A helical minibinder against a DNA-binding protein from Mucilaginibacter

The starting design is a 68-residue minibinder that rests its first two helices and their connecting loop against a DNA-binding protein from Mucilaginibacter. No binding was measured: every structure and outcome here is a computational prediction.

Target sequence: MTPALKAYIDSWLNEAGQDLLSAQRLREIEPMILDNACFHCQQAIEKYLKAFPIYHGLDIERTHNIIFLLSECANFDPVFATIDPLNINAYAVQGCYPDSNLLPEVEEAKAYYQLALQVRFLVTERVVFA

Starting binder: SERRERYRRAYEAFRESYRLLREGLPDLTPDERIRLADSLMEFYVVRRFGPDADPREILRRARELAEQ

Structure prediction before any mutation:
Amino acid sequence: MTPALKAYIDSWLNEAGQDLLSAQRLREIEPMILDNACFHCQQAIEKYLKAFPIYHGLDIERTHNIIFLLSECANFDPVFATIDPLNINAYAVQGCYPDSNLLPEVEEAKAYYQLALQVRFLVTERVVFA
Amino acid sequence: SERRERYRRAYEAFRESYRLLREGLPDLTPDERIRLADSLMEFYVVRRFGPDADPREILRRARELAEQ
């Protein structure tokens, strides 16, 4: 693996980590800013799942579809086929859908945060630089 | 008008969320504060504001507030 490719993959992993920090901080506020926290969970998951195929030599996917990205990752490691994505795609960066306003409850936001931690663990455990 | 009211509600949602952020997390580093303020603006103004809005104007006003 070239130093340039490693740096590129590391940038995706770092940006995903920043999204998780944002989600965590938004869930630490009283009252929590739950909808924005879930958005950051989706962003983190998306970035982790993009980094994994790049690590395996594929070009970057230009999609926000978590279900599609999981299927791409599953081609390299079947563990990704076991992940329950919940309704995470609803939090992807979309244009104006005024009537699609999602107002998650505390337990729902917690579930998306745990999903993002699960994805982080699986990706970072498998992306290894020698 | 209806458009002005939607601008006002979007801006107020951002301001309230930013207030909660600043009051609830007083230890935010400057970089964290800017990143989260930009995220709140994107989420409450750009994402939720329909095609009738001028998102650049709303972003400008909210950015000015976040930099205080």

From the binder's first helix and loop, Leu20, Leu21 and Leu25 cover the target's Pro31, Ile29 and Arg25. Along its second helix, Glu32 forms a salt bridge with target Arg25, Arg35 hydrogen-bonds to target Gln18, and Ser39 to target Asn36 and His40. Binder Leu36, Leu40, Phe43 and Tyr44 pack along a surface running from the target's Ser22 to its Phe39. Each variant is compared with the baseline, the best design so far, and all substitutions are in the binder.

R35M/R48Q, both in the second helix, weakens the modelled interaction. No reliable pose emerges. Methionine cannot reproduce the hydrogen bond from Arg35 to target Gln18, whereas Arg48 had no stable contact to lose, but the two effects cannot be separated.

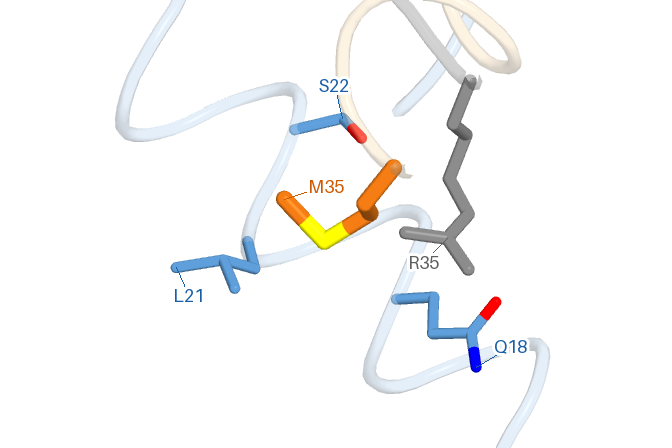
R35M near target Gln18, Leu21 and Ser22, with the old side chain gray, the new one orange and target residues blue. Dashes in these pictures mark polar contacts in a single prediction; the text goes by what most predictions agree on, which may be fewer bonds.

With L36I/F43H, the predicted interaction also gets weaker, and the binder's placement is uncertain. In the baseline's second helix, Leu36 lies against target Ser22 and Leu26, and Phe43 against target Asp35, Asn36 and Phe39. A β-branched isoleucine or a smaller, more polar ring could each disturb that fit.

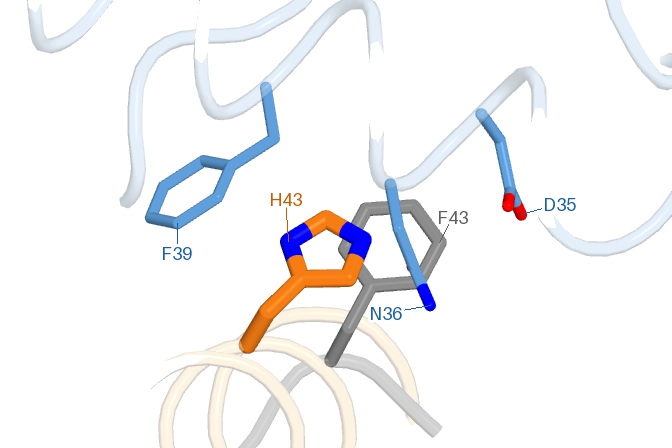
F43H beside target Asp35, Asn36 and Phe39.

R48E alone makes the modelled interaction much stronger and becomes the baseline. Neither side chain holds a steady target contact from this second-helix position. Elsewhere, binder Arg47 gains a salt bridge to target Asp35, and binder Ser17 and Leu20 meet target Ile33, while Arg35 loses its hydrogen bond. Reversing the charge may suit this acidic target and help the neighbouring arginine settle.

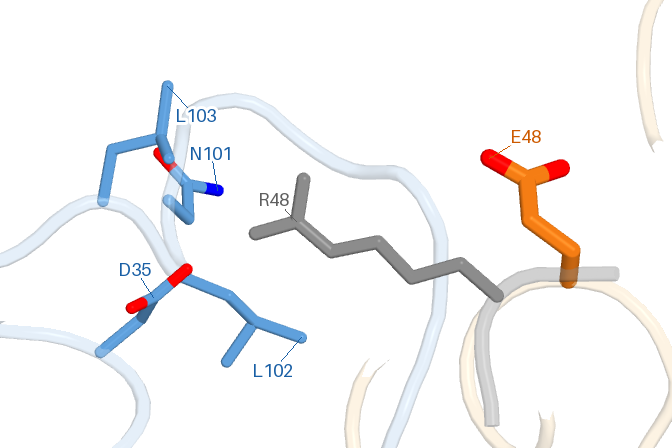
R48E with target Asp35, Asn101, Leu102 and Leu103.

G24K weakens the predicted interaction sharply. Gly24, at the end of the first helix, only grazes target Ile29, and with lysine there the model finds no convincing arrangement. Glycine can adopt backbone angles that help terminate a helix, which may matter in this baseline.

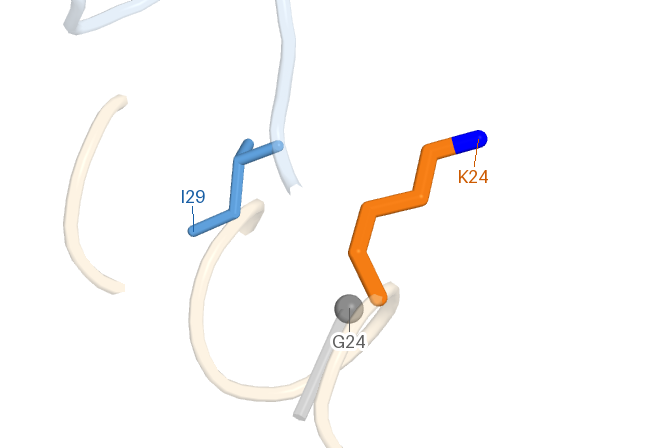
G24K next to target Ile29.

The modelled interaction gets weaker with E32A. Early in the second helix, Glu32 by now only brushes target Leu21 and Arg25. Alanine still skims that arginine, and binder Leu28 and Leu36 pack against it. The new packing apparently does not make up for removing a negative charge near a positive one.

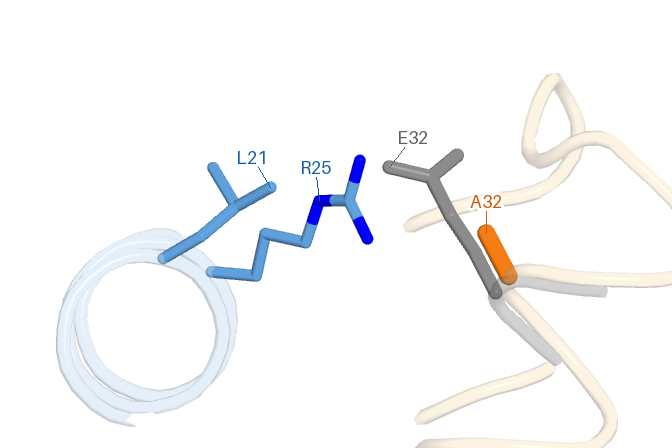
E32A near target Leu21 and Arg25.

R35K/F43Y gives a much weaker predicted interaction, with no dependable pose. Lysine shortens a side chain that was just reaching target Gln18, and tyrosine adds a hydroxyl to the ring lying on target Asp35, Asn36 and Phe39. Either conservative substitution could be responsible.

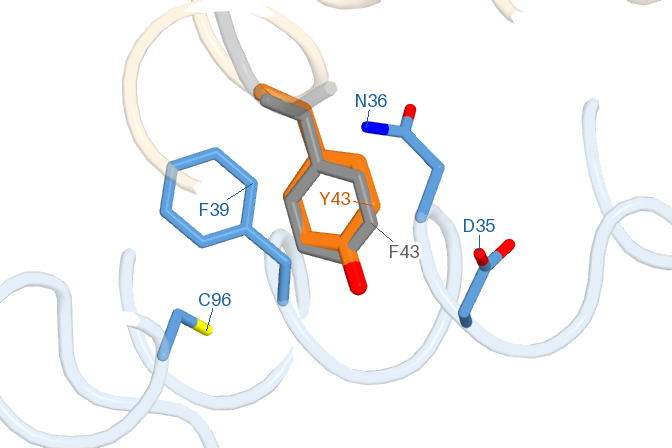
F43Y among target Asp35, Asn36, Phe39 and Cys96.

Under R47Y, the modelled interaction weakens greatly and the binder has no clear position. Arg47, late in the second helix, was paired with target Asp35. A neutral aromatic ring cannot form that salt bridge, which suggests that the pairing helps anchor this end of the helix.

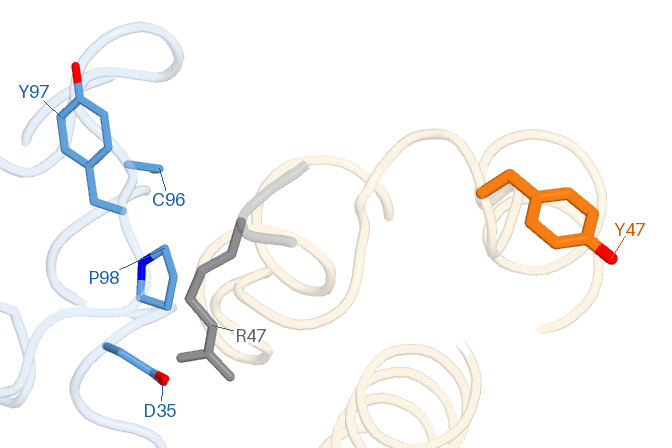
R47Y laid onto the earlier design's pose, with target Asp35, Cys96, Tyr97 and Pro98.

Combining G24K/R35K leaves the predicted interaction far weaker. The baseline's light touches, from Gly24 to target Ile29 and from Arg35 to target Gln18, give way to an unresolved complex. G24K alone already did this, so little is learned about Lys35.

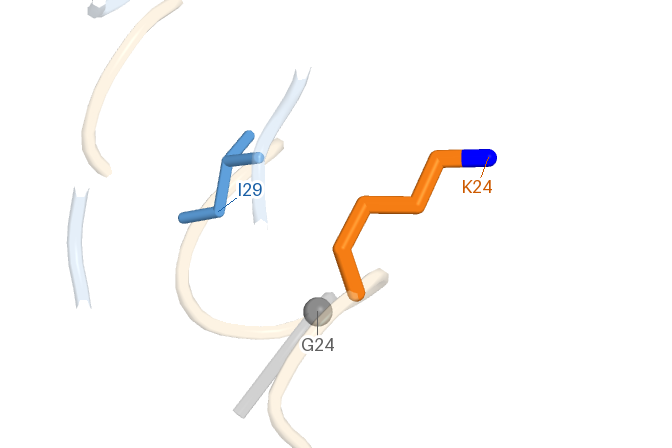
G24K beside target Ile29.

R22Q/F43Y also weakens the modelled interaction considerably. Position 22, in the first helix, makes no lasting target contact with either residue. Tyr43 keeps the phenylalanine's partners without adding a hydrogen bond. Binder Arg35 and Ser39 gain packing on target Gln18 and His40 respectively, while binder Tyr44 stops packing on target Asp35. These small shifts do not explain so large a loss.

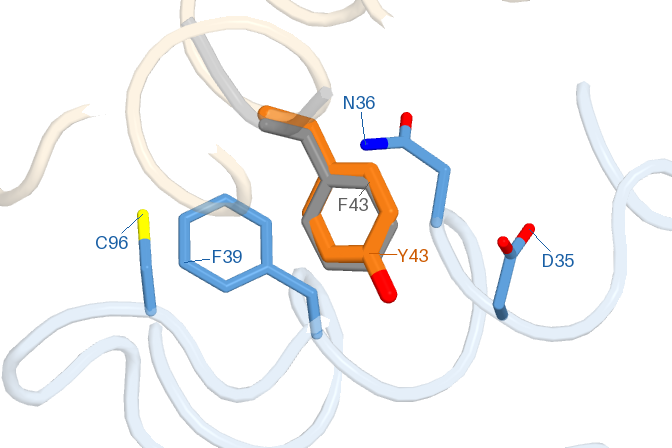
F43Y with target Asp35, Asn36, Phe39 and Cys96.

For P30A/A53G, the computed interaction is much weaker and the pose is unreliable. Neither Pro30, at the start of the second helix, nor Ala53, in the following loop, held on to the target. Both substitutions add backbone freedom, so a less well-ordered binder is one possible cause.

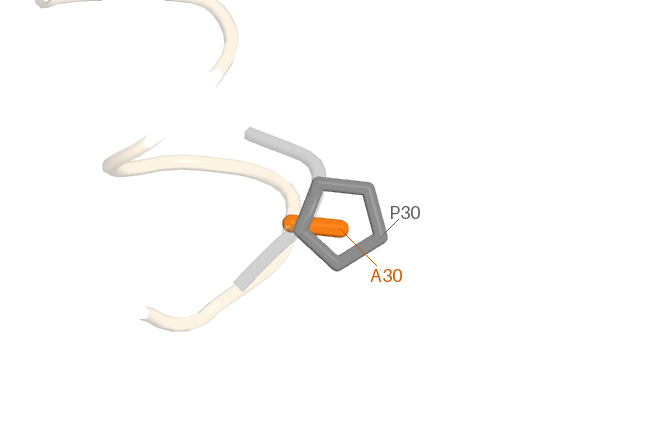
P30A, with no target residue close enough to be drawn.

F43Y/A53G weakens the modelled interaction. Tyr43 retains the ring's packing and adds a hydrogen bond to target Asp35, while loop position 53 stays clear of the interface. Binder Ser39 trades its bond to target Asn36 for bonds to target Ser22 and His40, and binder Ser17 and Leu20 leave target Ile33. Lost packing or a looser loop may outweigh the new bonds.

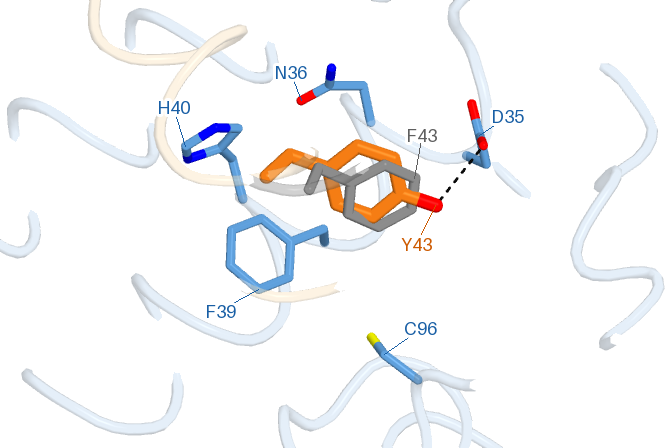
F43Y near target Asp35, Asn36, Phe39, His40 and Cys96.

The predicted interaction becomes far weaker with L21N/R35K, and no trustworthy complex forms. Binder Leu21 covered target Ile29 from the first helix, a hydrophobic job for which the small, polar asparagine is poorly suited. The accompanying lysine, near target Gln18, may also contribute.

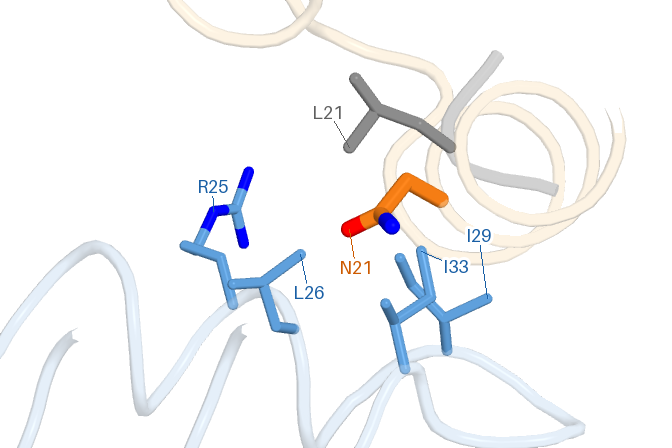
L21N laid onto the earlier design's pose, with target Arg25, Leu26, Ile29 and Ile33.

L21M/R47K weakens the modelled interaction markedly. Met21 still packs on target Ile29, although binder Leu20 loses target Pro31. Lys47 merely skims target Asp35 and Ser100, without arginine's salt bridge. Charge alone may be insufficient here, since lysine lacks arginine's reach and broad hydrogen-bonding group, though the methionine could share responsibility.

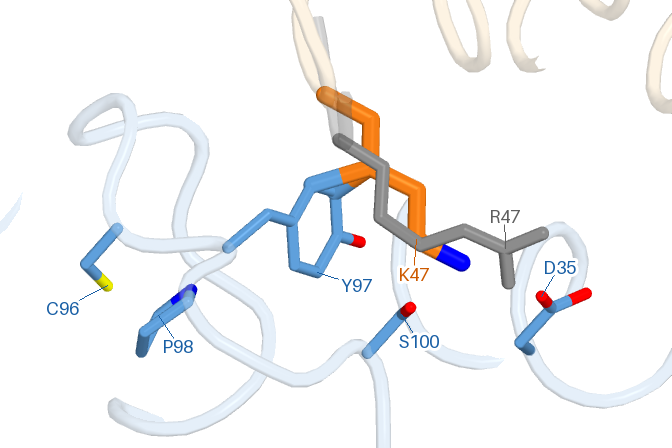
R47K with target Asp35, Cys96, Tyr97, Pro98 and Ser100.

E5R/F43Y makes the modelled interaction stronger, and both substitutions enter the baseline. Position 5, early in the first helix, has no regular target contact before or after. Tyr43 hydrogen-bonds to target Asp35 and extends its packing to target Cys96. Binder Arg35 and Ser39 bond to target Gln18 and Ser22 respectively, and binder Leu36 moves from target Leu26 to Arg25, while Ser17 and Leu20 each give up some packing. A hydroxyl suits the nearby carboxylate, but the same bond appeared in a weaker variant, so tyrosine cannot take sole credit.

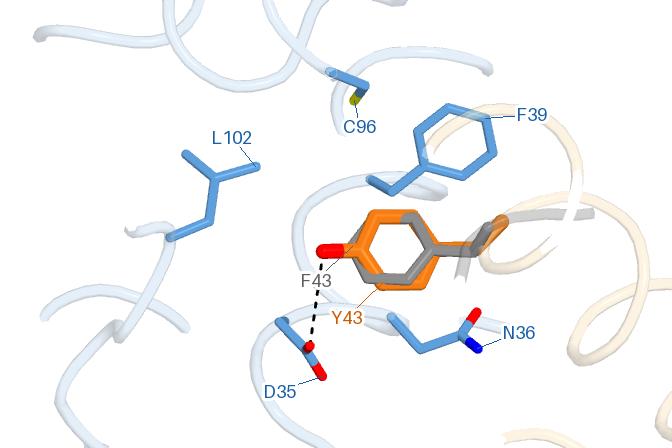
F43Y among target Asp35, Asn36, Phe39, Cys96 and Leu102.

With S17V/V46P, the predicted interaction is much weaker and the binder's location is in doubt. Ser17, in the first helix, only brushed target Ile33, but Val46 packed on target Phe39 and Val93. Proline lacks the backbone NH needed within a helix and could distort the second one, although it is not tested alone.

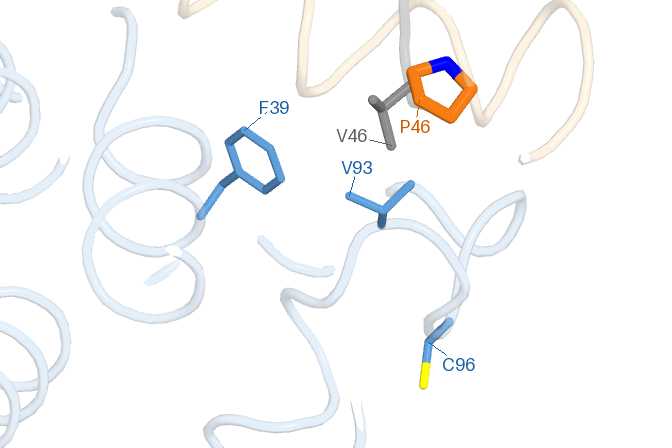
V46P beside target Phe39, Val93 and Cys96.

R22Q by itself greatly weakens the modelled interaction. Again, neither residue steadily touches the target. Binder Ser39 shifts its hydrogen bonding from target Ser22 and the His40 backbone bond to Asn36 and another bond with His40. Binder Leu36 leaves target Arg25, and Leu40 meets target Asn36. Arg22 seems to matter indirectly, perhaps through the binder's own fold, and its loss may also explain the earlier R22Q/F43Y result.

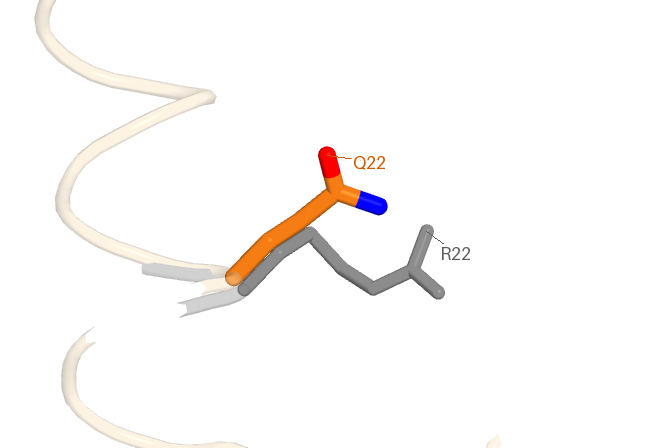
R22Q, with no target residue near enough to be shown.

R15L/G24K strengthens the predicted interaction and is carried forward. First-helix position 15 remains off the interface. Where Gly24 had no steady contact, Lys24 packs on target Ile29 and Glu30 and forms a salt bridge with the latter, using both its aliphatic stem and its charged tip. Binder Leu36 regains target Leu26, while Leu20 leaves target Ile33 and Arg35 loses its bond to target Gln18. Since G24K was harmful earlier, its fit probably depends on Leu15, on the intervening Arg5 and Tyr43, or on both.

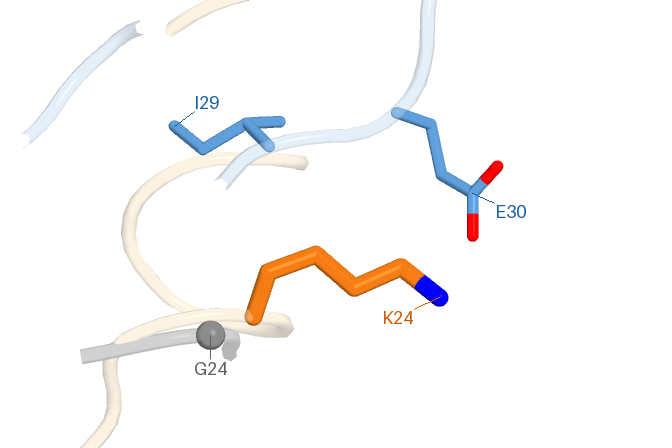
G24K with target Ile29 and Glu30.

E32L/L40F, both in the second helix, makes the modelled interaction far weaker. Leu32 only grazes target Leu21 and Arg25, losing the glutamate's salt bridge to that arginine. Phe40 exchanges the leucine's packing on target Leu26 for target Ile33 and Asn36, with a backbone hydrogen bond to the latter, and binder Arg35 bonds to target Gln18 again. Losing the charge fits the E32A result, but the bulkier ring may also cost something.

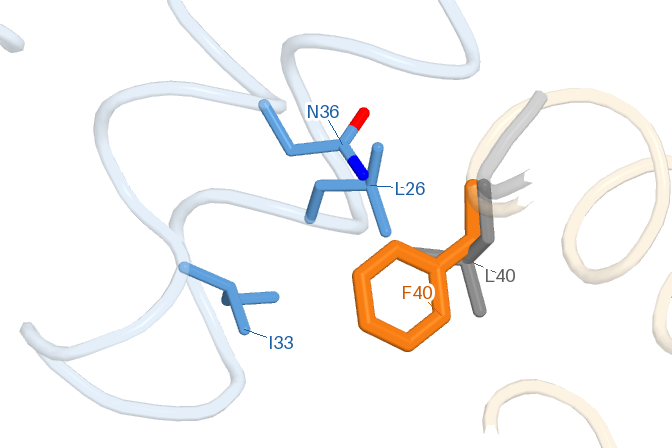
L40F near target Leu26, Ile33 and Asn36.

L21Y/R47K gives a much weaker computed interaction, without a credible pose. The baseline had Leu21 on target Ile29 and Arg47 paired with target Asp35. Tyrosine may crowd the first site, and lysine failed to keep the salt bridge in an earlier variant, so either could be at fault.

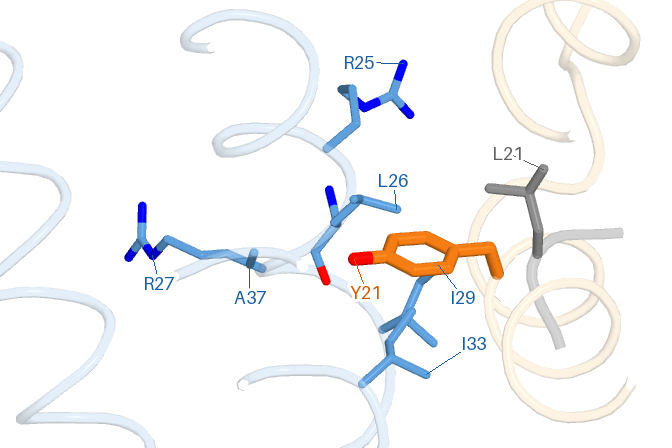
L21Y laid onto the earlier design's pose, with target Arg25, Leu26, Arg27, Ile29, Ile33 and Ala37.

The best design overall carries E5R/R15L/G24K/F43Y/R48E. Its interface is confidently modelled, and its predicted interaction is much stronger than that of the starting design.

Final binder: SERRRRYRRAYEAFLESYRLLREKLPDLTPDERIRLADSLMEYYVVREFGPDADPREILRRARELAEQ

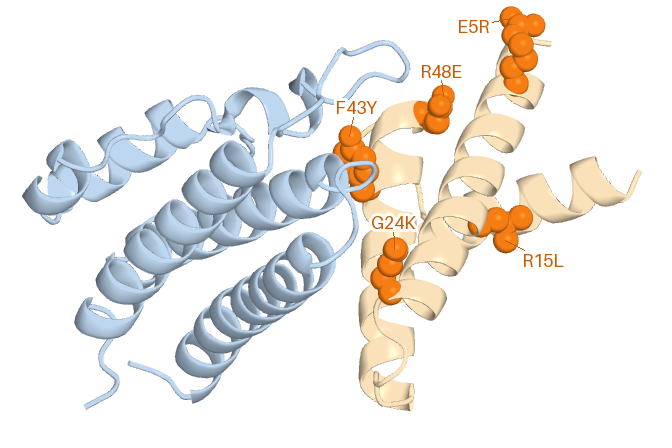
The whole final complex, with the target pale blue, the binder pale orange and the side chains that differ from the start as orange spheres.

Against this target, the predictions favor a hydrophobic strip held between complementary charges. Aliphatic side chains at binder positions 20, 21, 25, 36 and 40 cover the target's Leu26, Ile29 and Met32 and lie along its Arg25, while binder Val46 and Pro51 meet target Val93. Binder Ser39 supplies a small polar group between target Ser22 and His40. Position 43 suits a six-membered aromatic ring against target Phe39, with tyrosine able to bond to target Asp35 in some backgrounds.

Around that strip, the models favor binder Arg47 opposite target Asp35, binder Glu32 opposite target Arg25 and, in the final background, binder Lys24 opposite target Glu30. They strongly prefer glutamate to arginine at binder position 48, which ends up against target Pro98, and they favor keeping Arg22 despite its lack of contacts. They disfavor removing the charge at binder position 32 or replacing Arg47. On the weaker evidence of paired substitutions, they also discourage altering Leu21 or Arg35, loosening the backbone, or placing proline within the second helix.